Side-chain substitutions in a minibinder against a Glaesserella parasuis cell wall hydrolase

A proline at the start of a helix is the landmark of this site on a cell wall hydrolase from Glaesserella parasuis. A loop leads into it, and an aspartate, a tryptophan and an isoleucine follow along the helix. The binder is a helical miniprotein of 75 residues. All structures and binding effects described here are computed, and none has been measured.

Target sequence: MQNISFTEQILYHAKRSEPHESCGFVVSKGGELRYFPCENVAVDPINHFEISPDDWIRAESVGEIVAVVHSHPDSENEKGLPYLSTADRECQVRLNLPFWLACSGKLQKFRPI

Starting binder sequence: SKEELIKIIEDFLENIKKALPGYPGAPEVFFEKVKNGEDPEKIYIKVVRVYRMISNYTEEFEKDAEKVLAEMAAQ

Co-folded model of the target and the binder:
């Protein structure tokens, strides 16, 4: 397997996870950004994402967490929504971290407000 | 005081171990940080971040801890 960029890893994980939302972290180590993929442990992973406390700790052991990442998967007749839902926004406020969103092969960045 | 904050953190970690037995790793890491004398204000911030995502488990913990933190800041 060729080395792929961390942003390509994010998009690959998002695609591979369909119809479930993918999730994980962007971590910084030595000035380098890396993707730390996590299992989506939500009860309803098609419509929500949750990251376990243990995956949080494991990601922090790799480097400094700089963003939470998740996806909005496409469905049979509808593209995923390219913006944070109200629930996503509430989660972002609680976490006070940037959220990156993988949607339809694109990666968008949302700062906390 | 810092001792009060440490006690609040330890009580939360004991409770969360029981509430989320499938995820014992995070409490173990945080207990080790307390034992090693790491700054309890920094430990508190990380505990909140880790657990806020998964539910309302942190509401009472935050209420108790923030009261202590406000008292410490007022001195």
């Amino acid at each position: 397997m060729q080395n792929i960029s961390f942003t390509e890893q994010i998009l690959y994980h998002a695609k591979r996870s369909e119809p479930h939302e993918s999730c994980g972290f962007v971590v910084s180590k030595g000035g380098e950004l890396r993707y730390f993929p996590c299992e989506n442990v939500a009860v309803d992973p098609i419509n929500h994402f949750e990251i376990s406390p243990d995956d949080w700790i494991r990601a922090e052991s790799v480097g400094e967490i700089v963003a939470v990442v998740h996806s909005h998967p496409d469905s049979e007749n509808e593209k995923g929504l390219p913006y944070l839902s109200t629930a996503d926004r509430e989660c972002q406020v609680r976490l006070n971290l940037p959220f990156w969103l993988a949607c339809s092969g694109k990666l968008q960045k949302f700062r906390p407000i | 005081s810092k001792e009060e904050l440490i006690k609040i953190i330890e009580d939360f970690l004991e409770n969360i171990k029981k509430a989320l037995p499938g995820y014992p790793g995070a409490p173990e890491v945080f207990f080790e940080k307390v034992k090693n004398g790491e700054d309890p204000e920094k430990i508190y911030i990380k505990v909140v971040r880790v657990y806020r995502m998964i539910s309302n488990y942190t509401e009472e913990f935050e209420k108790d801890a923030e009261k202590v933190l406000a008292e410490m800041a007022a001195q």

Every substitution is in the binder, and each mutant is compared with the parent, meaning the best design so far.

The first mutant carries G25E, in helix 2, and is predicted to associate more strongly with the target. Glycine offers only a backbone hydrogen bond to target D54. Glutamate keeps that bond, packs against target D54 and R58, and forms a salt bridge with the arginine. These gains apparently outweigh the cost of placing a negative charge near D54. This mutant becomes the parent.

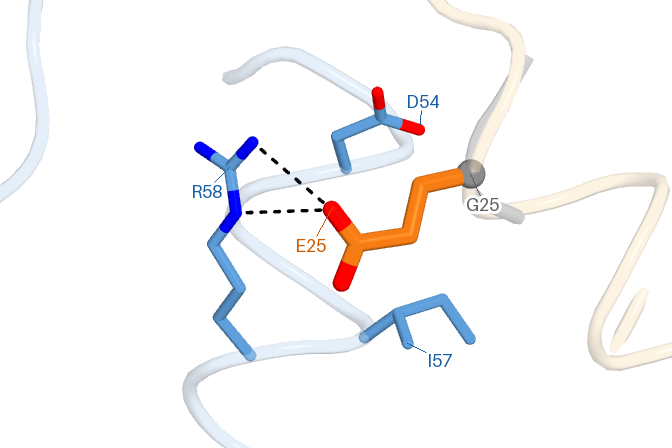
G25E beside target D54, I57 and R58, with the old side chain in gray, the new one in orange and target residues in blue. Dashes in these pictures mark polar contacts in a single prediction; some don't hold up in repeat predictions, and the text doesn't count them.

With R52G and T58I introduced, the predicted affinity rises. Binder R52 lies against target R94 and hydrogen-bonds to its backbone, whereas glycine only grazes it. Binder I58 also brushes R94, where threonine has no steady contact, and binder E62 gains a salt bridge to it. Removing a positive charge beside the target's arginine may help, but neither substitution is tested alone. Both are carried forward.

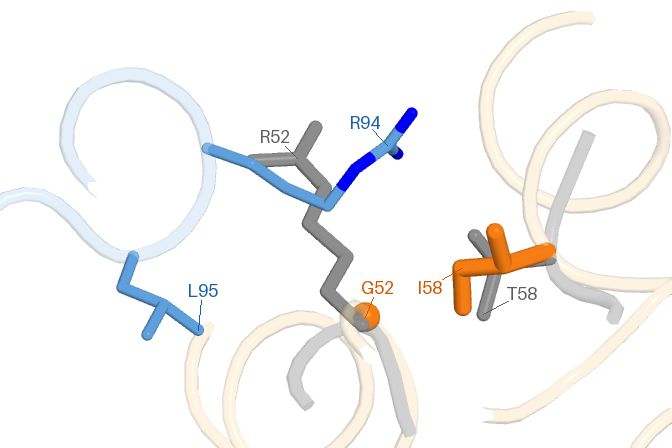
R52G and T58I with target R94 and L95.

Following V29N and E62D, the modelled complex is far less stable. In the parent, binder V29 rests on target I57 and binder E62 pairs with target R94. The mutant cannot be placed reliably on the target, so its contacts are unknown. A polar amide facing isoleucine, an acid with shorter reach, or both could be responsible. The parent stays.

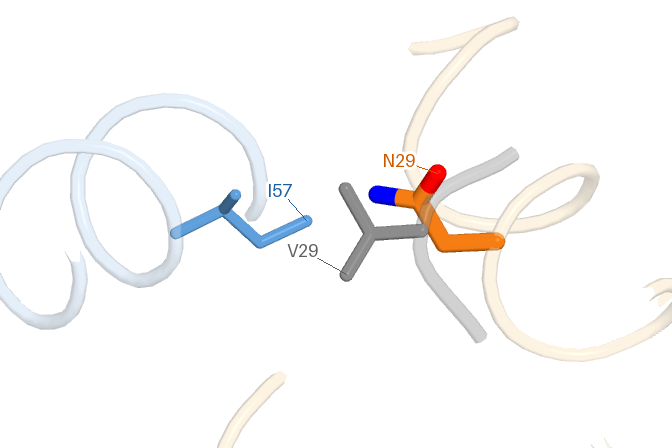
V29N next to target I57.

Relative to the parent, A26K greatly weakens the predicted association. Binder A26 sits against target P53, with its backbone hydrogen-bonded to target D54. No dependable binding geometry emerges for the mutant, plausibly because a long, charged lysine cannot fit where the chains approach so closely. Alanine is retained.

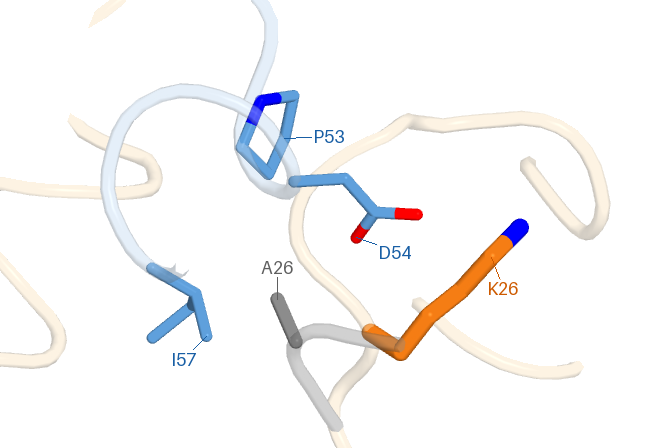
A26K laid onto the parent's pose, with target P53, D54 and I57.

With I54Q in the loop after helix 3, the computed affinity rises. Isoleucine simply leans on target P53, while glutamine hydrogen-bonds to target E50 and to the backbone of target I51. An amide can both donate and accept hydrogen bonds, which seems to suit this polar edge of the target's loop. Elsewhere, binder V50 gains packing against target I57 and binder I58 against target R94, while binder R49 loses its packing against target L95. The parent now includes Q54.

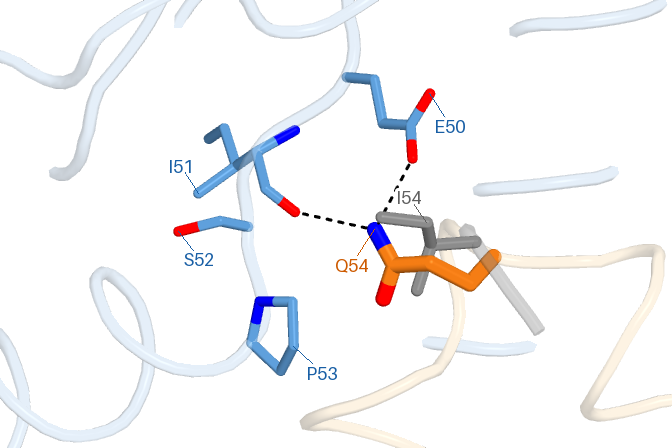
I54Q with target E50, I51, S52 and P53.

After R49E and V50A in helix 3, the complex is predicted to be much less stable. In the parent, binder R49 lies along target W56 and L97 and hydrogen-bonds to the backbone of target L95 and N96. Binder V50 covers the hydrophobic patch of target P53, W56 and I57. The mutant has no trustworthy pose, and the charge reversal cannot be separated from the loss of nonpolar bulk. Neither substitution is kept.

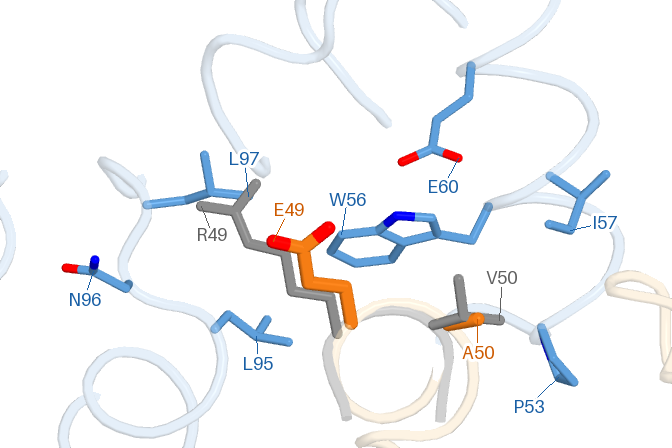
R49E and V50A laid onto the parent's pose, near target P53, W56, I57, L95, N96 and L97.

Together, G22K and Y23R sharply weaken the modelled association. Binder Y23 spreads across target S52, P53 and D54, while arginine reaches S52 and D54 but misses the proline. Binder K22 loses the faint contact that glycine makes with D54. Aromatic rings pack well against proline, so losing the tyrosine is a plausible cause, although replacing a flexible glycine could also strain the loop. The parent is unchanged.

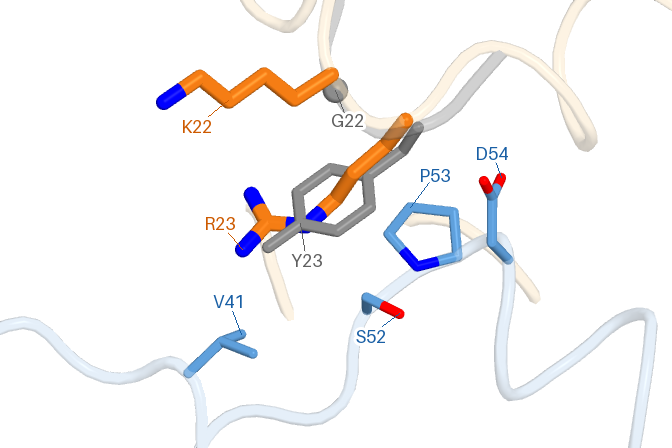
G22K and Y23R with target V41, S52, P53 and D54.

With V50M introduced, the expected affinity falls steeply. Methionine still meets target W56 and I57, but it leaves P53 and extends to E60. Binder R49 also loses its hydrogen bonds to the target backbone, while binder Y23 picks up target V41. Both side chains are hydrophobic, so the difference probably lies in shape, with compact, branched valine fitting better beside the proline. Valine stays.

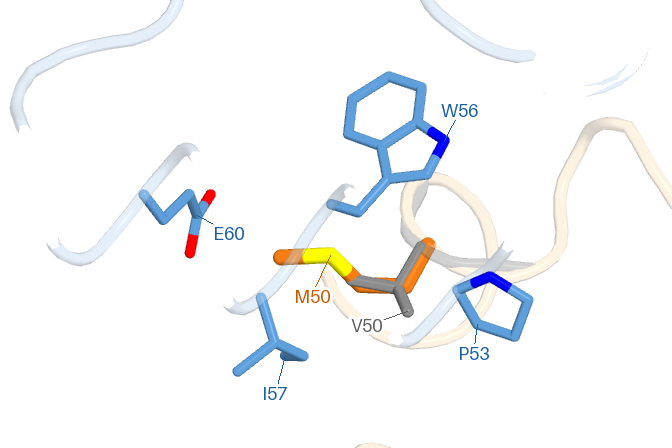
V50M among target P53, W56, I57 and E60.

Following V29A, the computed complex is about equally stable. Valine packs against target I57 and alanine hardly reaches it, so this contact appears dispensable. The earlier loss with V29N and E62D is therefore unlikely to reflect missing valine packing alone. The parent keeps V29.

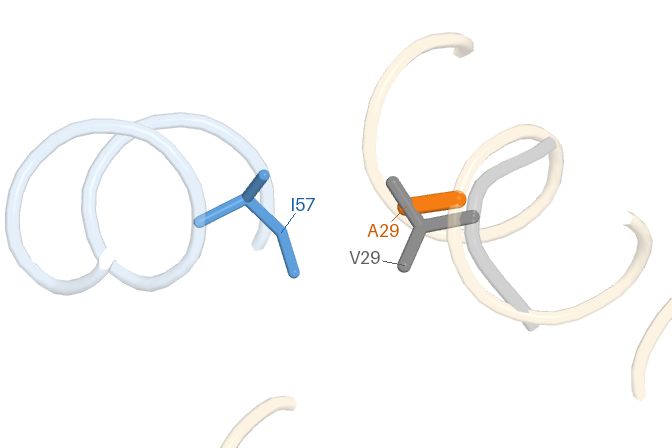
V29A next to target I57.

F30I strengthens the predicted association. Although binder F30 touches target I57 in the starting design, it has no steady target contact in the current parent, and neither does isoleucine. The contacts do not explain this gain, though altered packing within the binder is one possibility. I30 is carried forward.

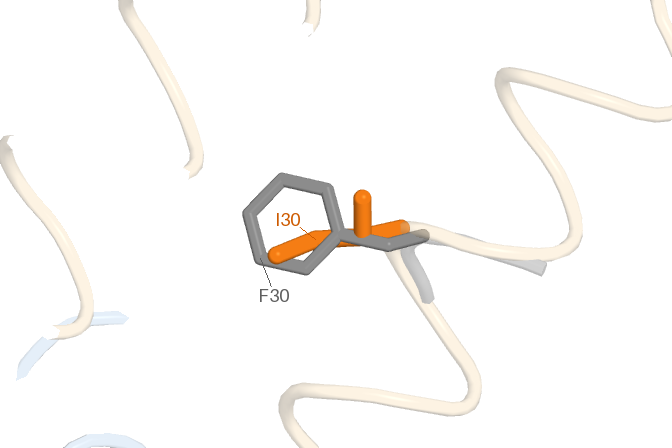
F30I, with no target residue close enough to be drawn.

With E25L and Q54H introduced, the modelled affinity falls. Leucine keeps the backbone bond to target D54 and packs against D54 and I57, but cannot form the salt bridge to target R58. Histidine keeps the contacts with target I51 and P53 but loses the hydrogen bond to target E50. Binder V50 also slips off I57. Each substitution removes a polar interaction, so either may contribute, and both are dropped.

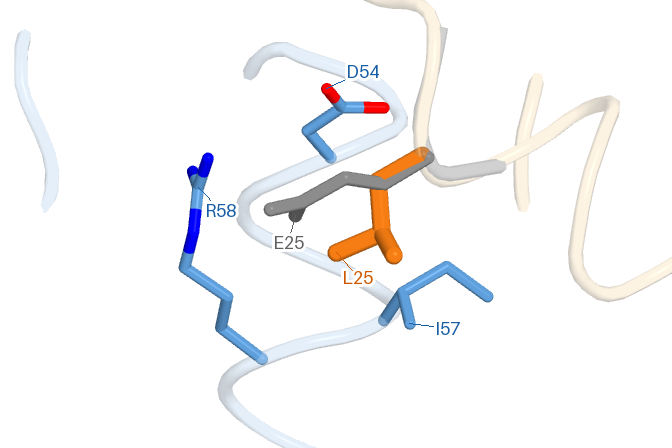
E25L with target D54, I57 and R58.

Following E25G, which restores the starting residue, the predicted complex is far less stable. The backbone bond to target D54 survives, but the side-chain packing and the salt bridge to target R58 vanish. Binder Y23 also loses D54, and binder R49 loses its bonds to the backbone of target L95 and N96. This agrees with the first mutant and suggests that glutamate helps seat the binder as a whole. E25 remains.

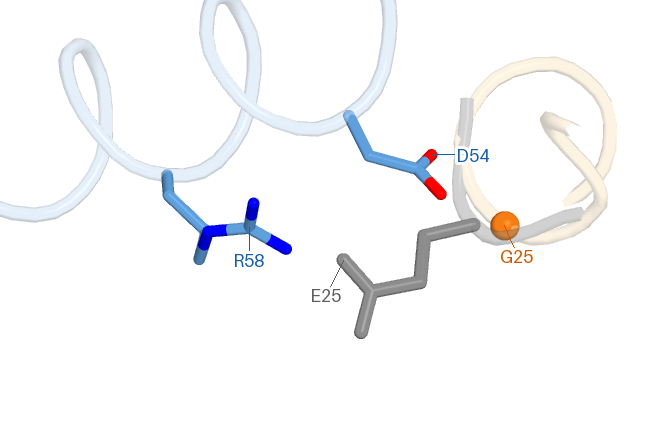
E25G with target D54 and R58.

R49N leaves the computed association essentially unaltered. Asparagine still touches target W56, but gives up the arginine's packing against target L95 and L97 and its hydrogen bonds to the target backbone. A well-connected residue can thus contribute little, perhaps because fixing a flexible arginine and stripping away its water costs about what the contacts return. Loss of those same bonds is then unlikely to explain V50M or E25G by itself. The parent keeps R49.

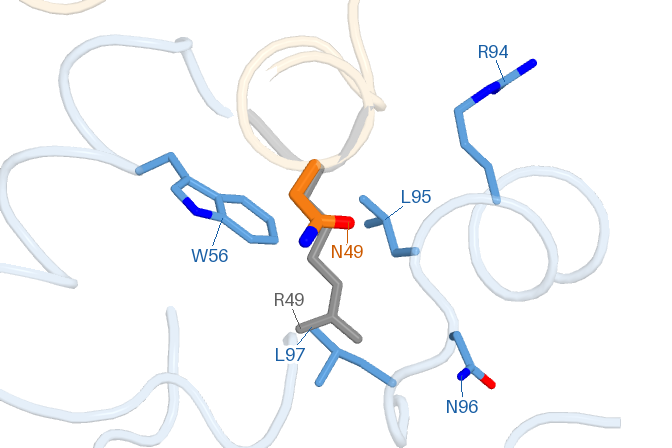
R49N with target W56, R94, L95, N96 and L97.

With M53G introduced, the predicted affinity drops a long way. Methionine reaches from the binder's loop to target F49, E50, I51 and V68, whereas glycine only skims E50. Binder Q54 also loses its bond to the I51 backbone, and binder V50 loses target I57. Glycine probably leaves a largely hydrophobic recess empty and loosens the loop. M53 is retained.

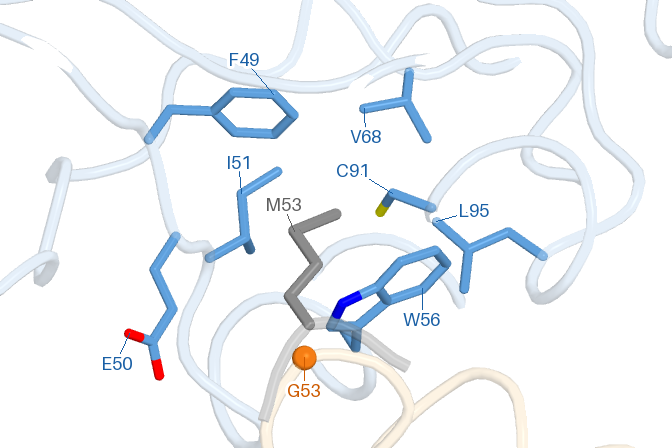
M53G with target residues including F49, E50, I51 and V68.

After Y51F, the modelled complex is about as stable as before. Either ring rests against target P53, which suggests that the tyrosine hydroxyl adds little. The parent keeps Y51.

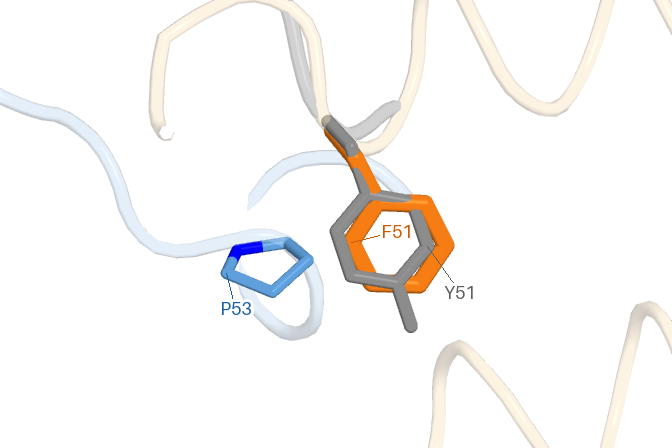
Y51F beside target P53.

Relative to the parent, E62F weakens the predicted association. Glutamate, in helix 4, packs against target R94 and forms a salt bridge with it, while phenylalanine finds no lasting target contact. Binder I58 and E59 lose their hold on R94 as well, so the acid may help keep this helix against the arginine. E62 stays.

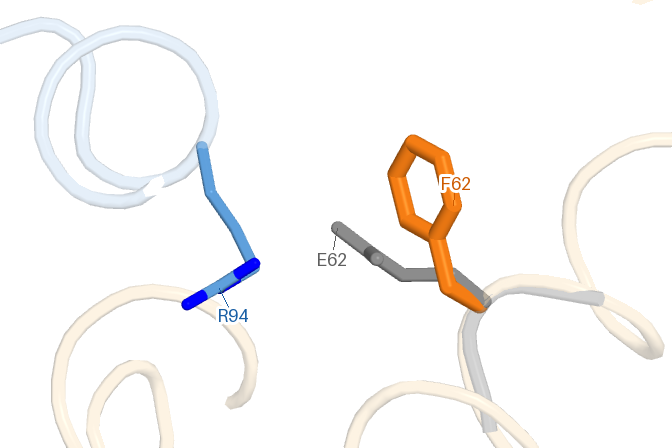
E62F with target R94.

The best design overall carries G25E, F30I, R52G, I54Q and T58I, and is predicted to bind far better than the start, with a confidently modelled interface.

Final binder sequence: SKEELIKIIEDFLENIKKALPGYPEAPEVIFEKVKNGEDPEKIYIKVVRVYGMQSNYIEEFEKDAEKVLAEMAAQ

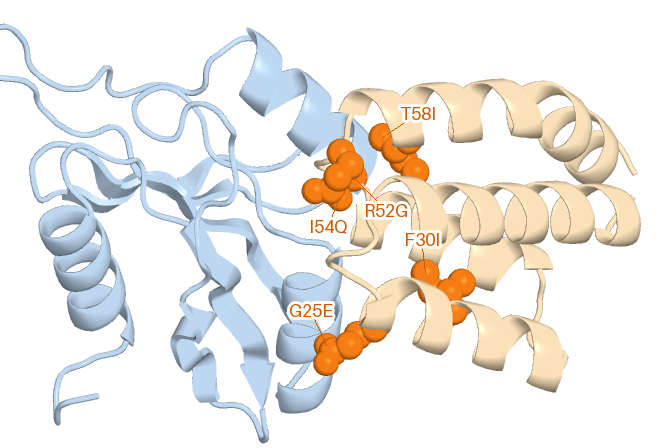
The whole final complex, with the target in pale blue, the binder in pale orange and the side chains that differ from the start as orange spheres.

For this target, the predictions favor a closely fitted nonpolar center. Around target P53, the binder does best with a small alanine at 26 and a compact valine at 50, alongside aromatic rings at 23 and 51, although the evidence for 23 comes from a double mutant. Methionine at binder position 53 supplies the reach toward target F49, I51 and V68.

Around that center, the predictions favor matched polar partners: glutamate at 25 for target R58, glutamine at 54 for target E50 and the I51 backbone, and glutamate at 62 for target R94. Binder G52 and I58 are favored as a pair, and I30 helps without steady contact. There is room for alanine at 29, asparagine at 49 or phenylalanine at 51. The changes to avoid are long side chains at 26 or 50, removal of the side chain at 25 or 53, and an aromatic ring in place of the acid at 62.